# Fitting a nanobody to a phage protein

A leucine ends the chain of our target, a phage protein, and offers a hydrophobic side chain beside a largely helical site dotted with charges.

Target sequence: MKSIEEYYAIARVLFLEAHPEIKTGIAQLTDADAAKLGMTLSQLQDMQTDRAYAAFTREKKLDGMLFAIQLAEPDKAVAAEAIEAYLRQHATALGMTWEEFCIKNEL

Starting nanobody: QVQLAESGGGLVQPGGSLRLSCSASGGTFRIIIMGWYRQAPGKQRELVASIIAVKNGITNYADSVKGRFTISRDNVEKRVYLEMNNLKPEDTAVYYCNAAKARSSYWGQGTQVTVSS

This is the structural model for those sequences.
């Protein structure tokens, strides 16, 4: 399985392909736009991509990482491994055992 | 071993609807993803729809079926459904239920869907 960062990097690309109006708006950013913010054009484009992705997942009430893994990993056994690893970290953060988390979430 | 049983396939006219059902039994604890694949004659098997098996689970669809097909899941009964609307001849295929655990996946026997006038 890939790292969380690798899955998100793939998912960002696929997200932009699915939203050509957003992709076009980001492509129209200029070096002058970035210089006003003290960053490179590449950095500004990455920041605006992250903001668009976050806004979309928030509007749709989706967990951003679960959405990224499902979008970016075509091998569903590998995706299931990555999702379980992510969810186990979430269960630990909530102070739950994995079994308690699975029961509560009907897993 | 997870055992999957599909039902609901058949012959339907273009523009028609079908509802596929899949039930999972056996070692169903920690199934993370359930979904539907299809394989038409002479083509590779392709993902149709998937759902993450948690409360408020996230769905994913092939572009060719978006807006026409809906996947849903009964988490208590470990069943998954595929509601297929506005069916087209190009939807003709054997449809397979799939369940994925970490590092493993399980398949049903398949159910035939035929869309023909």
């Amino acid at each position: 399985m890939k790292s969380i960062e690798e899955y998100y990097a793939i998912a960002r690309v696929l997200f932009l392909e699915a939203h050509p109006e957003i992709k076009t708006g980001i492509a129209q950013l200029t070096d002058a736009d970035a210089a006003k913010l003290g960053m490179t054009l590449s950095q500004l484009q990455d920041m605006q991509t992250d903001r668009a992705y976050a806004a979309f997942t928030r509007e749709k009430k989706l967990d951003g990482m679960l959405f990224a893994i499902q979008l970016a990993e075509p091998d569903k056994a590998v995706a299931a491994e990555a999702i379980e690893a992510y969810l186990r970290q979430h269960a630990t953060a909530l102070g739950m055992t994995w079994e308690e988390f699975c029961i509560k979430n009907e897993l | 071993q997870v055992q999957l049983a599909e039902s609901g396939g058949g012959l339907v006219q273009p523009g028609g609807s079908l509802r596929l059902s899949c039930s999972a039994s056996g070692g169903t604890f920690r199934i993370i993803i359930m979904g539907w694949y299809r394989q038409a004659p002479g083509k590779q098997r392709e993902l149709v729809a998937s759902i993450i098996a948690v409360k408020n689970g996230i769905t994913n669809y092939a572009d060719s079926v978006k807006g026409r097909f809906t996947i849903s899941r009964d988490n208590v009964e470990k069943r998954v459904y595929l509601e297929m609307n506005n069916l087209k001849p190009e939807d003709t295929a054997v449809y397979y239920c799939n369940a994925a655990k970490a590092r493993s996946s399980y398949w049903g026997q398949g159910t035939q869907v035929t869309v023909s006038s």

All structures and outcomes here are computed predictions, and real binding may differ. Numbering runs sequentially along each chain, without an antibody scheme. Each trial makes replacements in the parent sequence, the best binder so far, whose binding loops are CDR1, CDR2 and CDR3.

## Trial 1: p.Ile58Ala

Q: What happens when Ile58 in CDR2 shrinks to alanine?

A: The replacement is predicted to be tolerated, but is not kept. Alanine gives up target Leu62 and Leu66, retaining Phe67 and a backbone hydrogen bond to Gln70. The extra packing seems dispensable here.

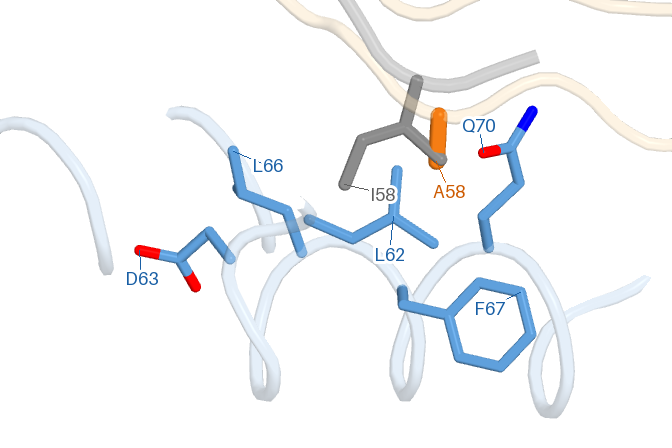
p.Ile58Ala beside target Leu62, Leu66 and Phe67, with the old side chain gray, the new one orange and target residues blue. Only one of the repeated predictions is pictured each time, with dashes for its possible hydrogen bonds; the text counts only contacts that most of the models share.

## Trial 2: p.Phe29Gln, p.Ile31Thr, p.Ser50Arg

Q: How do two polar CDR1 residues fare alongside an arginine in CDR2?

A: They are predicted to be severely damaging and are dropped. In the parent, Phe29 meets target Cys102, Ile31 grazes Leu107 and Ser50 hydrogen-bonds to Gln70. The variant cannot be placed reliably, so crowding by arginine is only a guess.

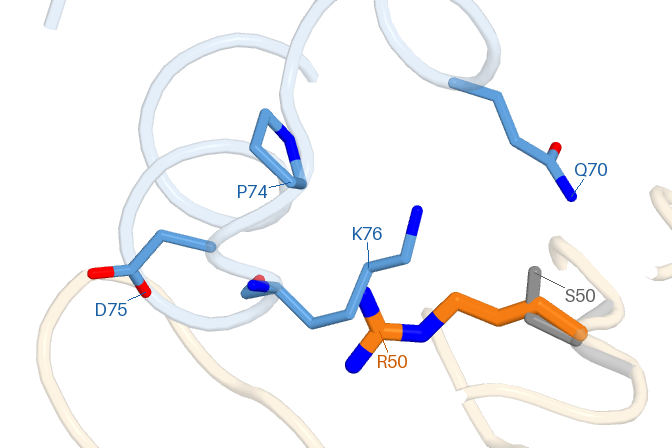
p.Ser50Arg, overlaid on the parent's pose, near target Gln70 and Lys76.

## Trial 3: p.Arg30Trp, p.Ser50Lys, p.Thr59Glu

Q: What if CDR1 trades a charge for a ring while CDR2 gains opposite charges?

A: This is expected to reduce affinity sharply, and the parent stays. It removes possible repulsion between binder Arg30 and target Arg88, but also replaces Ser50 and Thr59, both beside target Gln70. No dependable binding arrangement emerges to show which change matters.

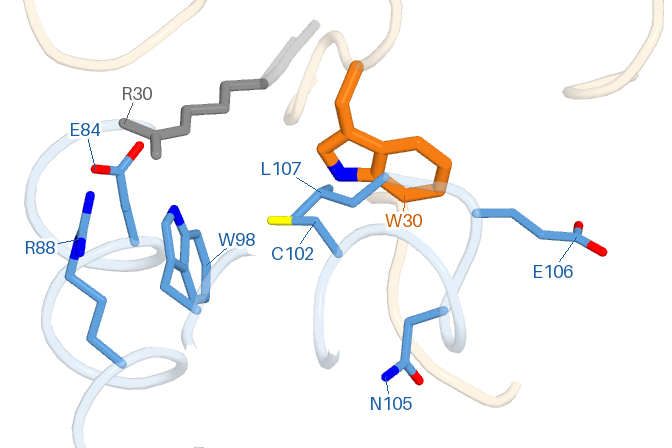
p.Arg30Trp, overlaid on the parent's pose, near target Arg88 and Trp98.

## Trial 4: p.Ile58Phe, p.Ala100Trp, p.Ala102Lys

Q: What comes of larger side chains in both CDR2 and CDR3?

A: The set is predicted to be very harmful and is discarded. Originally, Ile58 lies against target Leu62, Leu66 and Phe67, Ala100 against Lys76, and Ala102 against Glu81. The added bulk may not fit, though the variant's placement is too uncertain to tell.

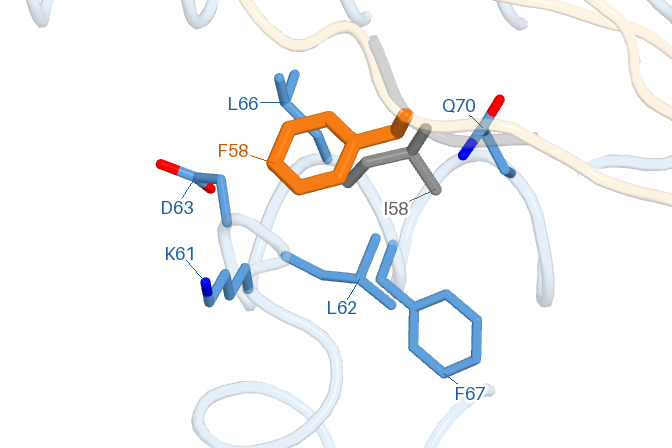
p.Ile58Phe with target Leu62, Leu66 and Phe67.

## Trial 5: p.Val54Ile

Q: Does one more carbon at position 54 of CDR2 matter?

A: It is predicted to be advantageous and enters the parent sequence. Isoleucine rests on target Leu107, as valine does. Binder Lys55 gains packing against target Asn105, while Phe29 leaves Cys102. The longer hydrophobic side chain may seat the loop more snugly.

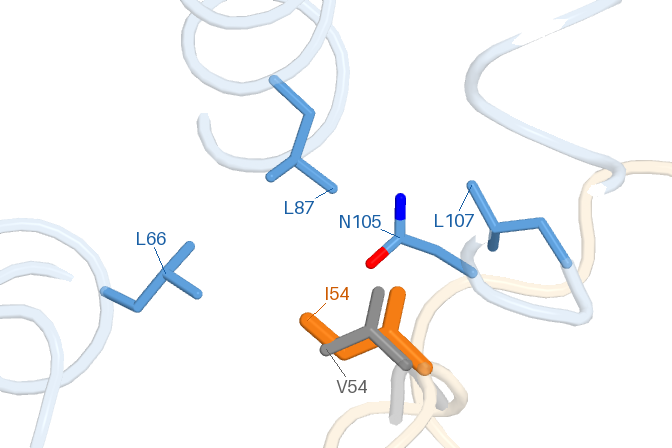
p.Val54Ile with target Leu87, Asn105 and Leu107.

## Trial 6: p.Ser50Asn

Q: Can an amide stand in for the hydroxyl of Ser50?

A: Affinity is expected to fall, so serine stays. Both residues hydrogen-bond to target Gln70, and the variant even adds packing elsewhere. The contacts do not explain the loss.

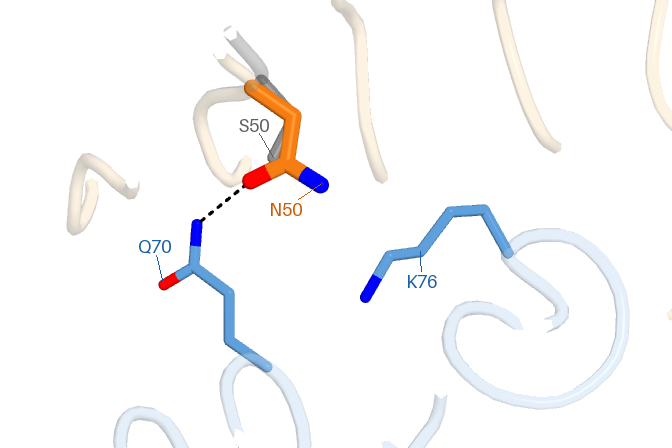
p.Ser50Asn with target Gln70 and Lys76.

## Trial 7: p.Ala102Tyr

Q: What does an aromatic ring do in place of Ala102 in CDR3?

A: Tyrosine is predicted to be harmful and is set aside. Like alanine, it leans on target Glu81 and finds no other partner, so its bulk may bring a cost with no return.

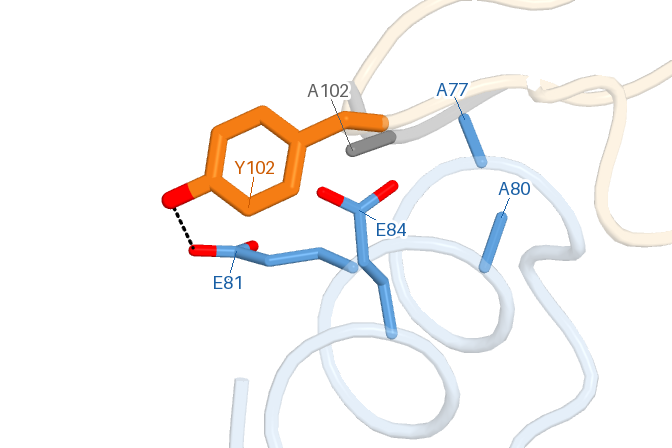
p.Ala102Tyr with target Glu81 and Glu84.

## Trial 8: p.Ala100Leu

Q: How does leucine compare with Ala100 in CDR3?

A: It is predicted to be damaging, and alanine remains. Leucine reaches beyond target Lys76 to Ala77 and Ala80. However, backbone hydrogen bonds from binder Arg103 to target Ala77 and from Ile58 to Gln70 disappear, although binder Thr59 takes over the latter. The new packing apparently displaces CDR3.

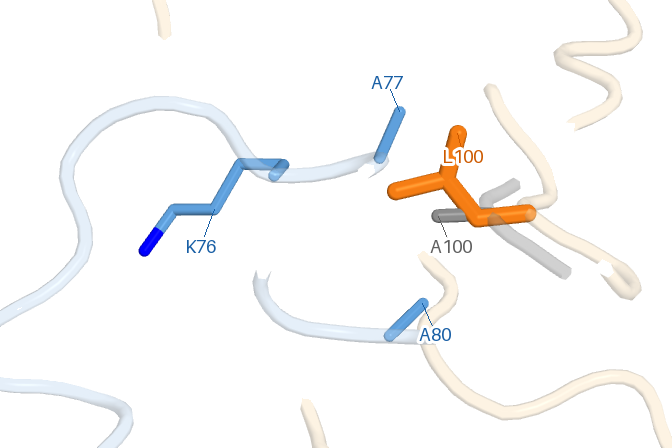
p.Ala100Leu with target Lys76, Ala77 and Ala80.

## Trial 9: p.Asn56Trp

Q: What follows when Asn56 in CDR2 becomes tryptophan?

A: This replacement is expected to enhance affinity and is carried forward. Asparagine has no lasting partner, whereas tryptophan lies against target Asp63, Leu66, Leu87, His90 and Asn105, and hydrogen-bonds to Asn105. An indole can cover hydrophobic surface while donating a hydrogen bond, which plausibly outweighs the contacts that binder Ile52 and Ile58 lose with target Gln70.

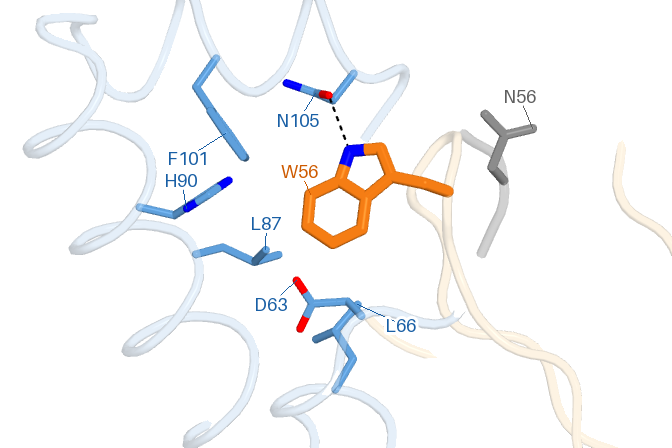
p.Asn56Trp with target Asp63, Leu66, Leu87 and Asn105.

## Trial 10: p.Ala53Leu, p.Lys101Arg, p.Arg103Gly

Q: What if CDR2 gains a leucine while CDR3 exchanges one basic side chain and sheds another?

A: The combination is predicted to be helpful, and all three join the parent sequence. Before and after, position 53 only brushes target Glu106 and Leu107, and position 101 only Ala77 and Ala80. Gly103 forfeits arginine's salt bridge to target Glu81 but preserves the backbone bond to Ala77. Binder Lys78 gains a hydrogen bond to the backbone of target Leu107. No single replacement can take the credit.

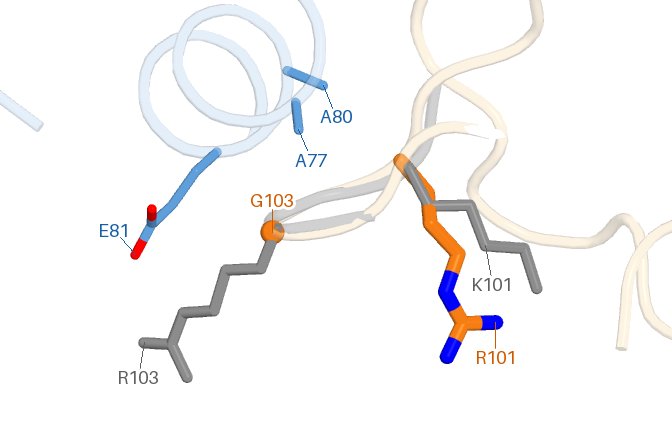
p.Arg103Gly and p.Lys101Arg with target Ala77, Ala80 and Glu81.

## Trial 11: p.Trp56Asn, p.Ile58Val, p.Ser105Glu

Q: How do smaller CDR2 residues combine with an acid in CDR3?

A: They are expected to reduce affinity and are not adopted. Asn56 loses tryptophan's contacts, while Val58 still meets target Leu62, Leu66 and Phe67. Binder Glu105, replacing a serine that skims target Ala77, approaches the similarly charged Asp75. Lost packing and repulsion could both contribute.

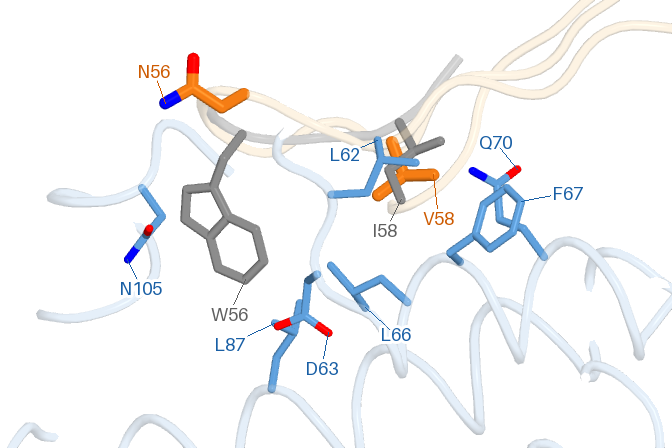
p.Ile58Val and p.Trp56Asn with target Leu66, Phe67 and Leu87.

## Trial 12: p.Ile33Thr, p.Ile58Val, p.Gly103Leu

Q: What results from threonine in CDR1, valine in CDR2 and leucine in CDR3?

A: Severe damage is predicted, so the parent stands. Ile33 sits on target Ala79, Ala80 and Ile83, but threonine scarcely reaches Ile83. Val58 keeps its hydrophobic partners, and Leu103 adds contact with target Glu81. A polar residue facing that nonpolar helix surface is the likeliest cause, though it is not tested alone.

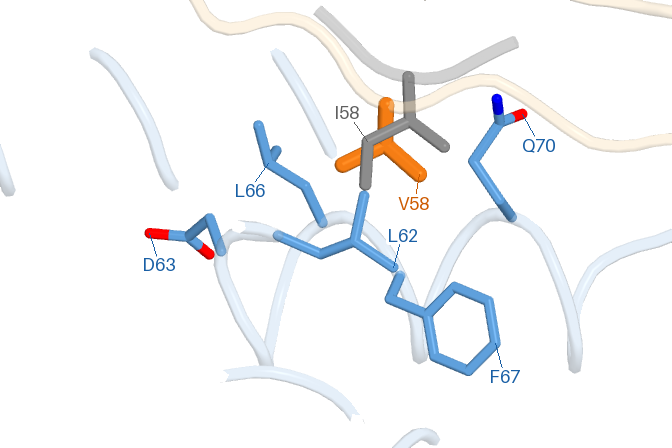
p.Ile58Val with target Leu62, Leu66 and Phe67.

## Trial 13: p.Ser50Gln, p.Trp56Met, p.Ser105Leu

Q: Suppose two serines grow and the CDR2 tryptophan becomes methionine: what then?

A: The variant is predicted to be very harmful and is rejected. Gln50 and Leu105 both engage target Lys76, where the serines make only glancing contact with the target. Met56 meets target Lys61 and abandons Asp63, Leu66, Leu87 and Asn105. A flexible chain may substitute poorly for the broad ring, but the other replacements could share the blame.

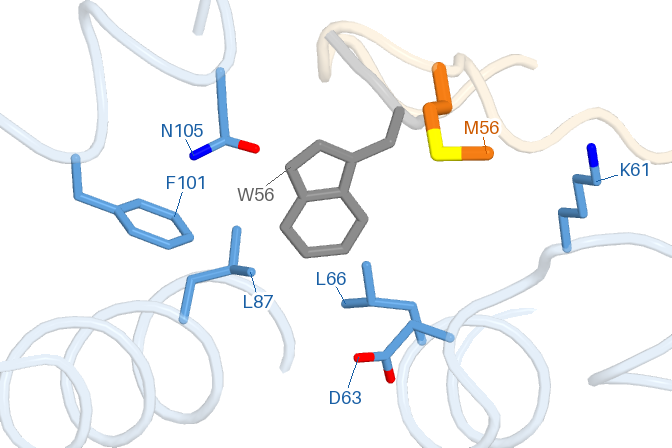
p.Trp56Met with target Lys61, Leu66 and Leu87.

## Trial 14: p.Ser50Asn, p.Ile54Leu, p.Thr59Ala

Q: How does CDR2 respond to these three chemically modest replacements?

A: A large drop in affinity is expected, and none is kept. Asn50 bonds to target Gln70, which position 59 still hardly touches. Leu54 extends from target Leu87 to Asn105 and Leu107, while binder Lys55 loses its backbone bond and packing with Asn105. That loss may compound the harm predicted for Asn50 alone.

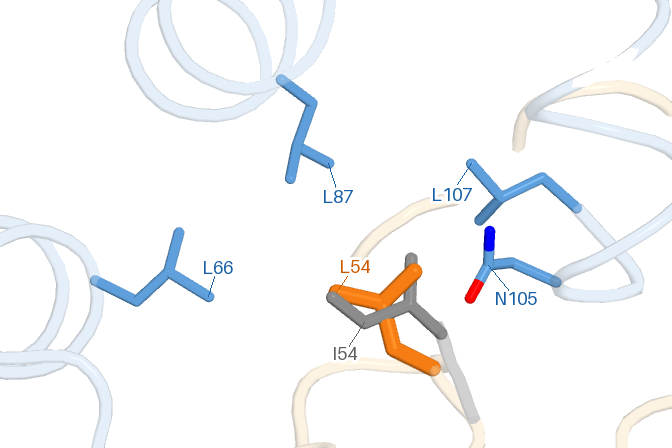
p.Ile54Leu with target Leu87, Asn105 and Leu107.

## Trial 15: p.Ala102Asp

Q: What does a negative charge do at position 102 of CDR3?

A: Aspartate is predicted to be harmless, though alanine is retained. Packing on target Glu81 gives way to a close approach of like charges. New contacts from binder Arg30 to target Leu107 and from Ile32 to Glu84 may offset the repulsion.

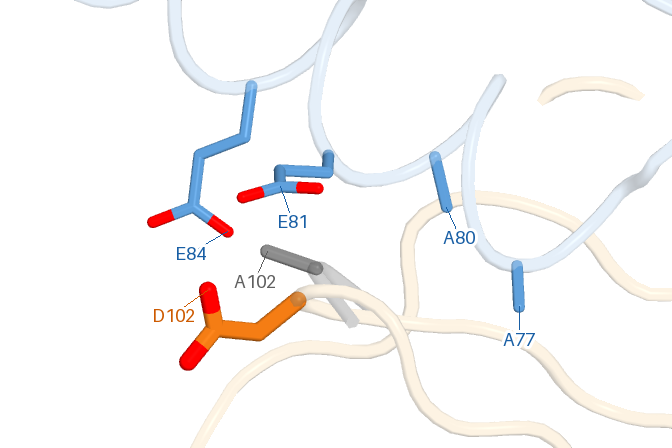
p.Ala102Asp with target Glu81 and Glu84.

## Trial 16: p.Ile54Val, p.Trp56Asn, p.Gly103Arg

Q: What happens when these positions return to their starting residues?

A: The reversal is predicted to be strongly damaging, leaving the parent in place. Position 54 shifts from target Leu87 to Leu107, and Asn56 disengages. Arg103 regains its salt bridge to target Glu81, which apparently cannot make up for the lost CDR2 packing.

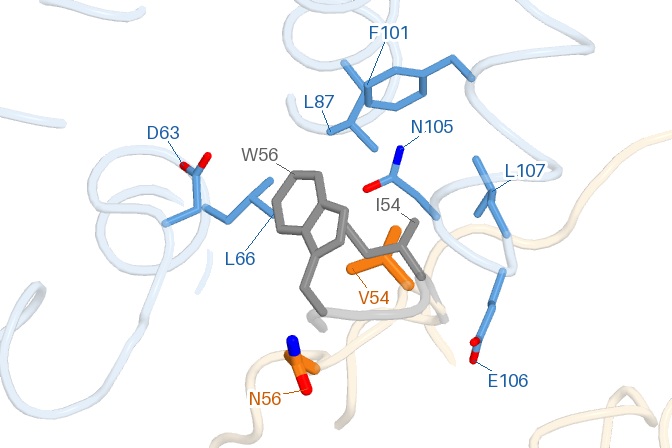
p.Ile54Val and p.Trp56Asn with target Leu66, Leu87 and Leu107.

## Trial 17: p.Ile33Leu

Q: Is Ile33 in CDR1 interchangeable with its isomer?

A: Leucine is expected to reduce affinity greatly, so isoleucine stays. It holds target Ile83 but loses Ala79 and Ala80, and binder Lys78 loses its bond to target Leu107. Since size and hydrophobicity are similar, branching close to the backbone probably fits this helix better.

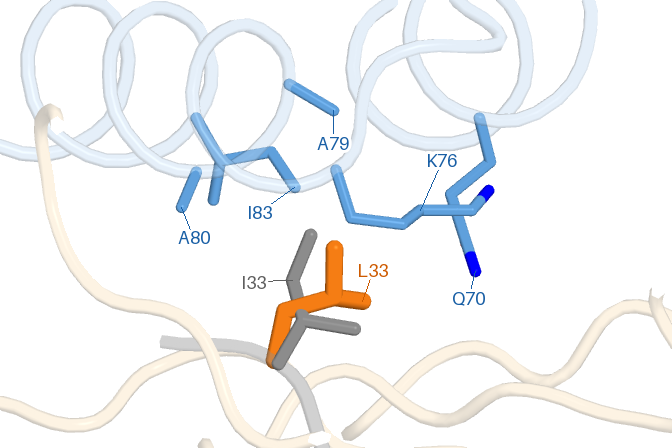
p.Ile33Leu with target Ala79, Ala80 and Ile83.

## Trial 18: p.Arg30Tyr

Q: How does tyrosine fare in place of Arg30 in CDR1?

A: It is predicted to be tolerated without clear benefit, and the parent is unchanged. Tyrosine removes the positive charge near target Arg88 and settles against Trp98 and Cys102. These attractive-looking contacts leave the neutral result unexplained.

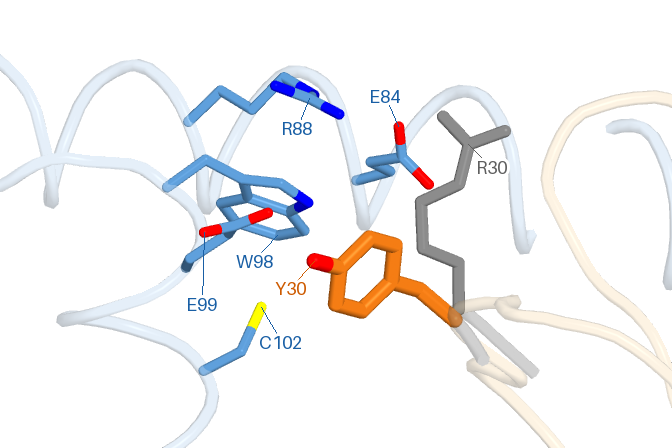
p.Arg30Tyr with target Arg88, Trp98 and Cys102.

## Trial 19: p.Ile32Leu

Q: What does moving the branch point do at Ile32 in CDR1?

A: It is predicted to be highly damaging and is not kept. Leucine retains target Ala80, Ile83 and Leu107 and adds Glu84. Yet binder Lys55 loses its backbone bond to target Asn105 and its packing on Asn105 and Glu106, suggesting that the new shape unsettles neighbouring CDR2.

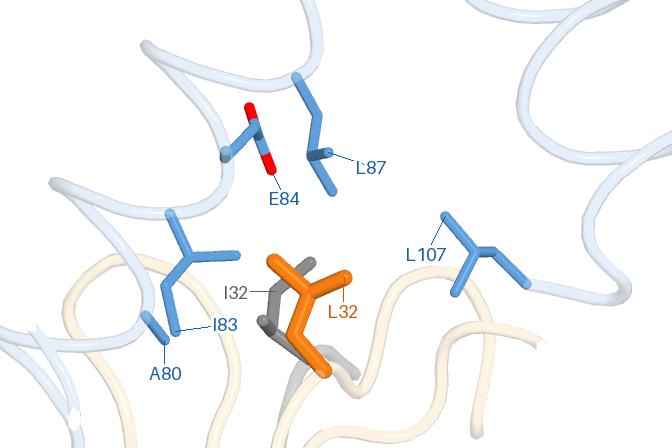
p.Ile32Leu with target Ala80, Ile83 and Leu107.

## The resulting design and what this target wants

The best design comes from trial 10 and carries p.Ala53Leu, p.Val54Ile, p.Asn56Trp, p.Lys101Arg and p.Arg103Gly. It is predicted to be far better than the start, with a confidently modelled interface.

Final sequence: QVQLAESGGGLVQPGGSLRLSCSASGGTFRIIIMGWYRQAPGKQRELVASIILIKWGITNYADSVKGRFTISRDNVEKRVYLEMNNLKPEDTAVYYCNAARAGSSYWGQGTQVTVSS

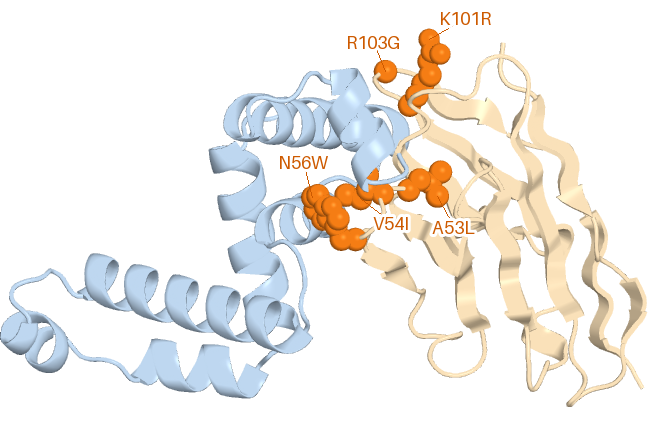
The whole final complex, with the target pale blue, the binder pale orange and side chains that differ from the start as orange spheres.

The predictions favor a precisely shaped hydrophobic core. Binder positions 32 and 33 prefer isoleucine against the target helix bearing Ala80 and Ile83. In CDR2, they favor Ile54 beside target Leu87, and Trp56 spanning Leu66 and Leu87 while bonding to Asn105. Backbone hydrogen bonds from binder Lys55 to target Asn105 and from Gly103 to Ala77 flank this core and appear worth preserving.

Small side chains are favored at binder positions 50, 100 and 102. There is some freedom too, since Tyr30, Ala58 and Asp102 are each tolerated. The predictions argue against leucine at 32 or 33, removing the ring at 56, and adding bulk that gains contacts at the expense of those backbone bonds.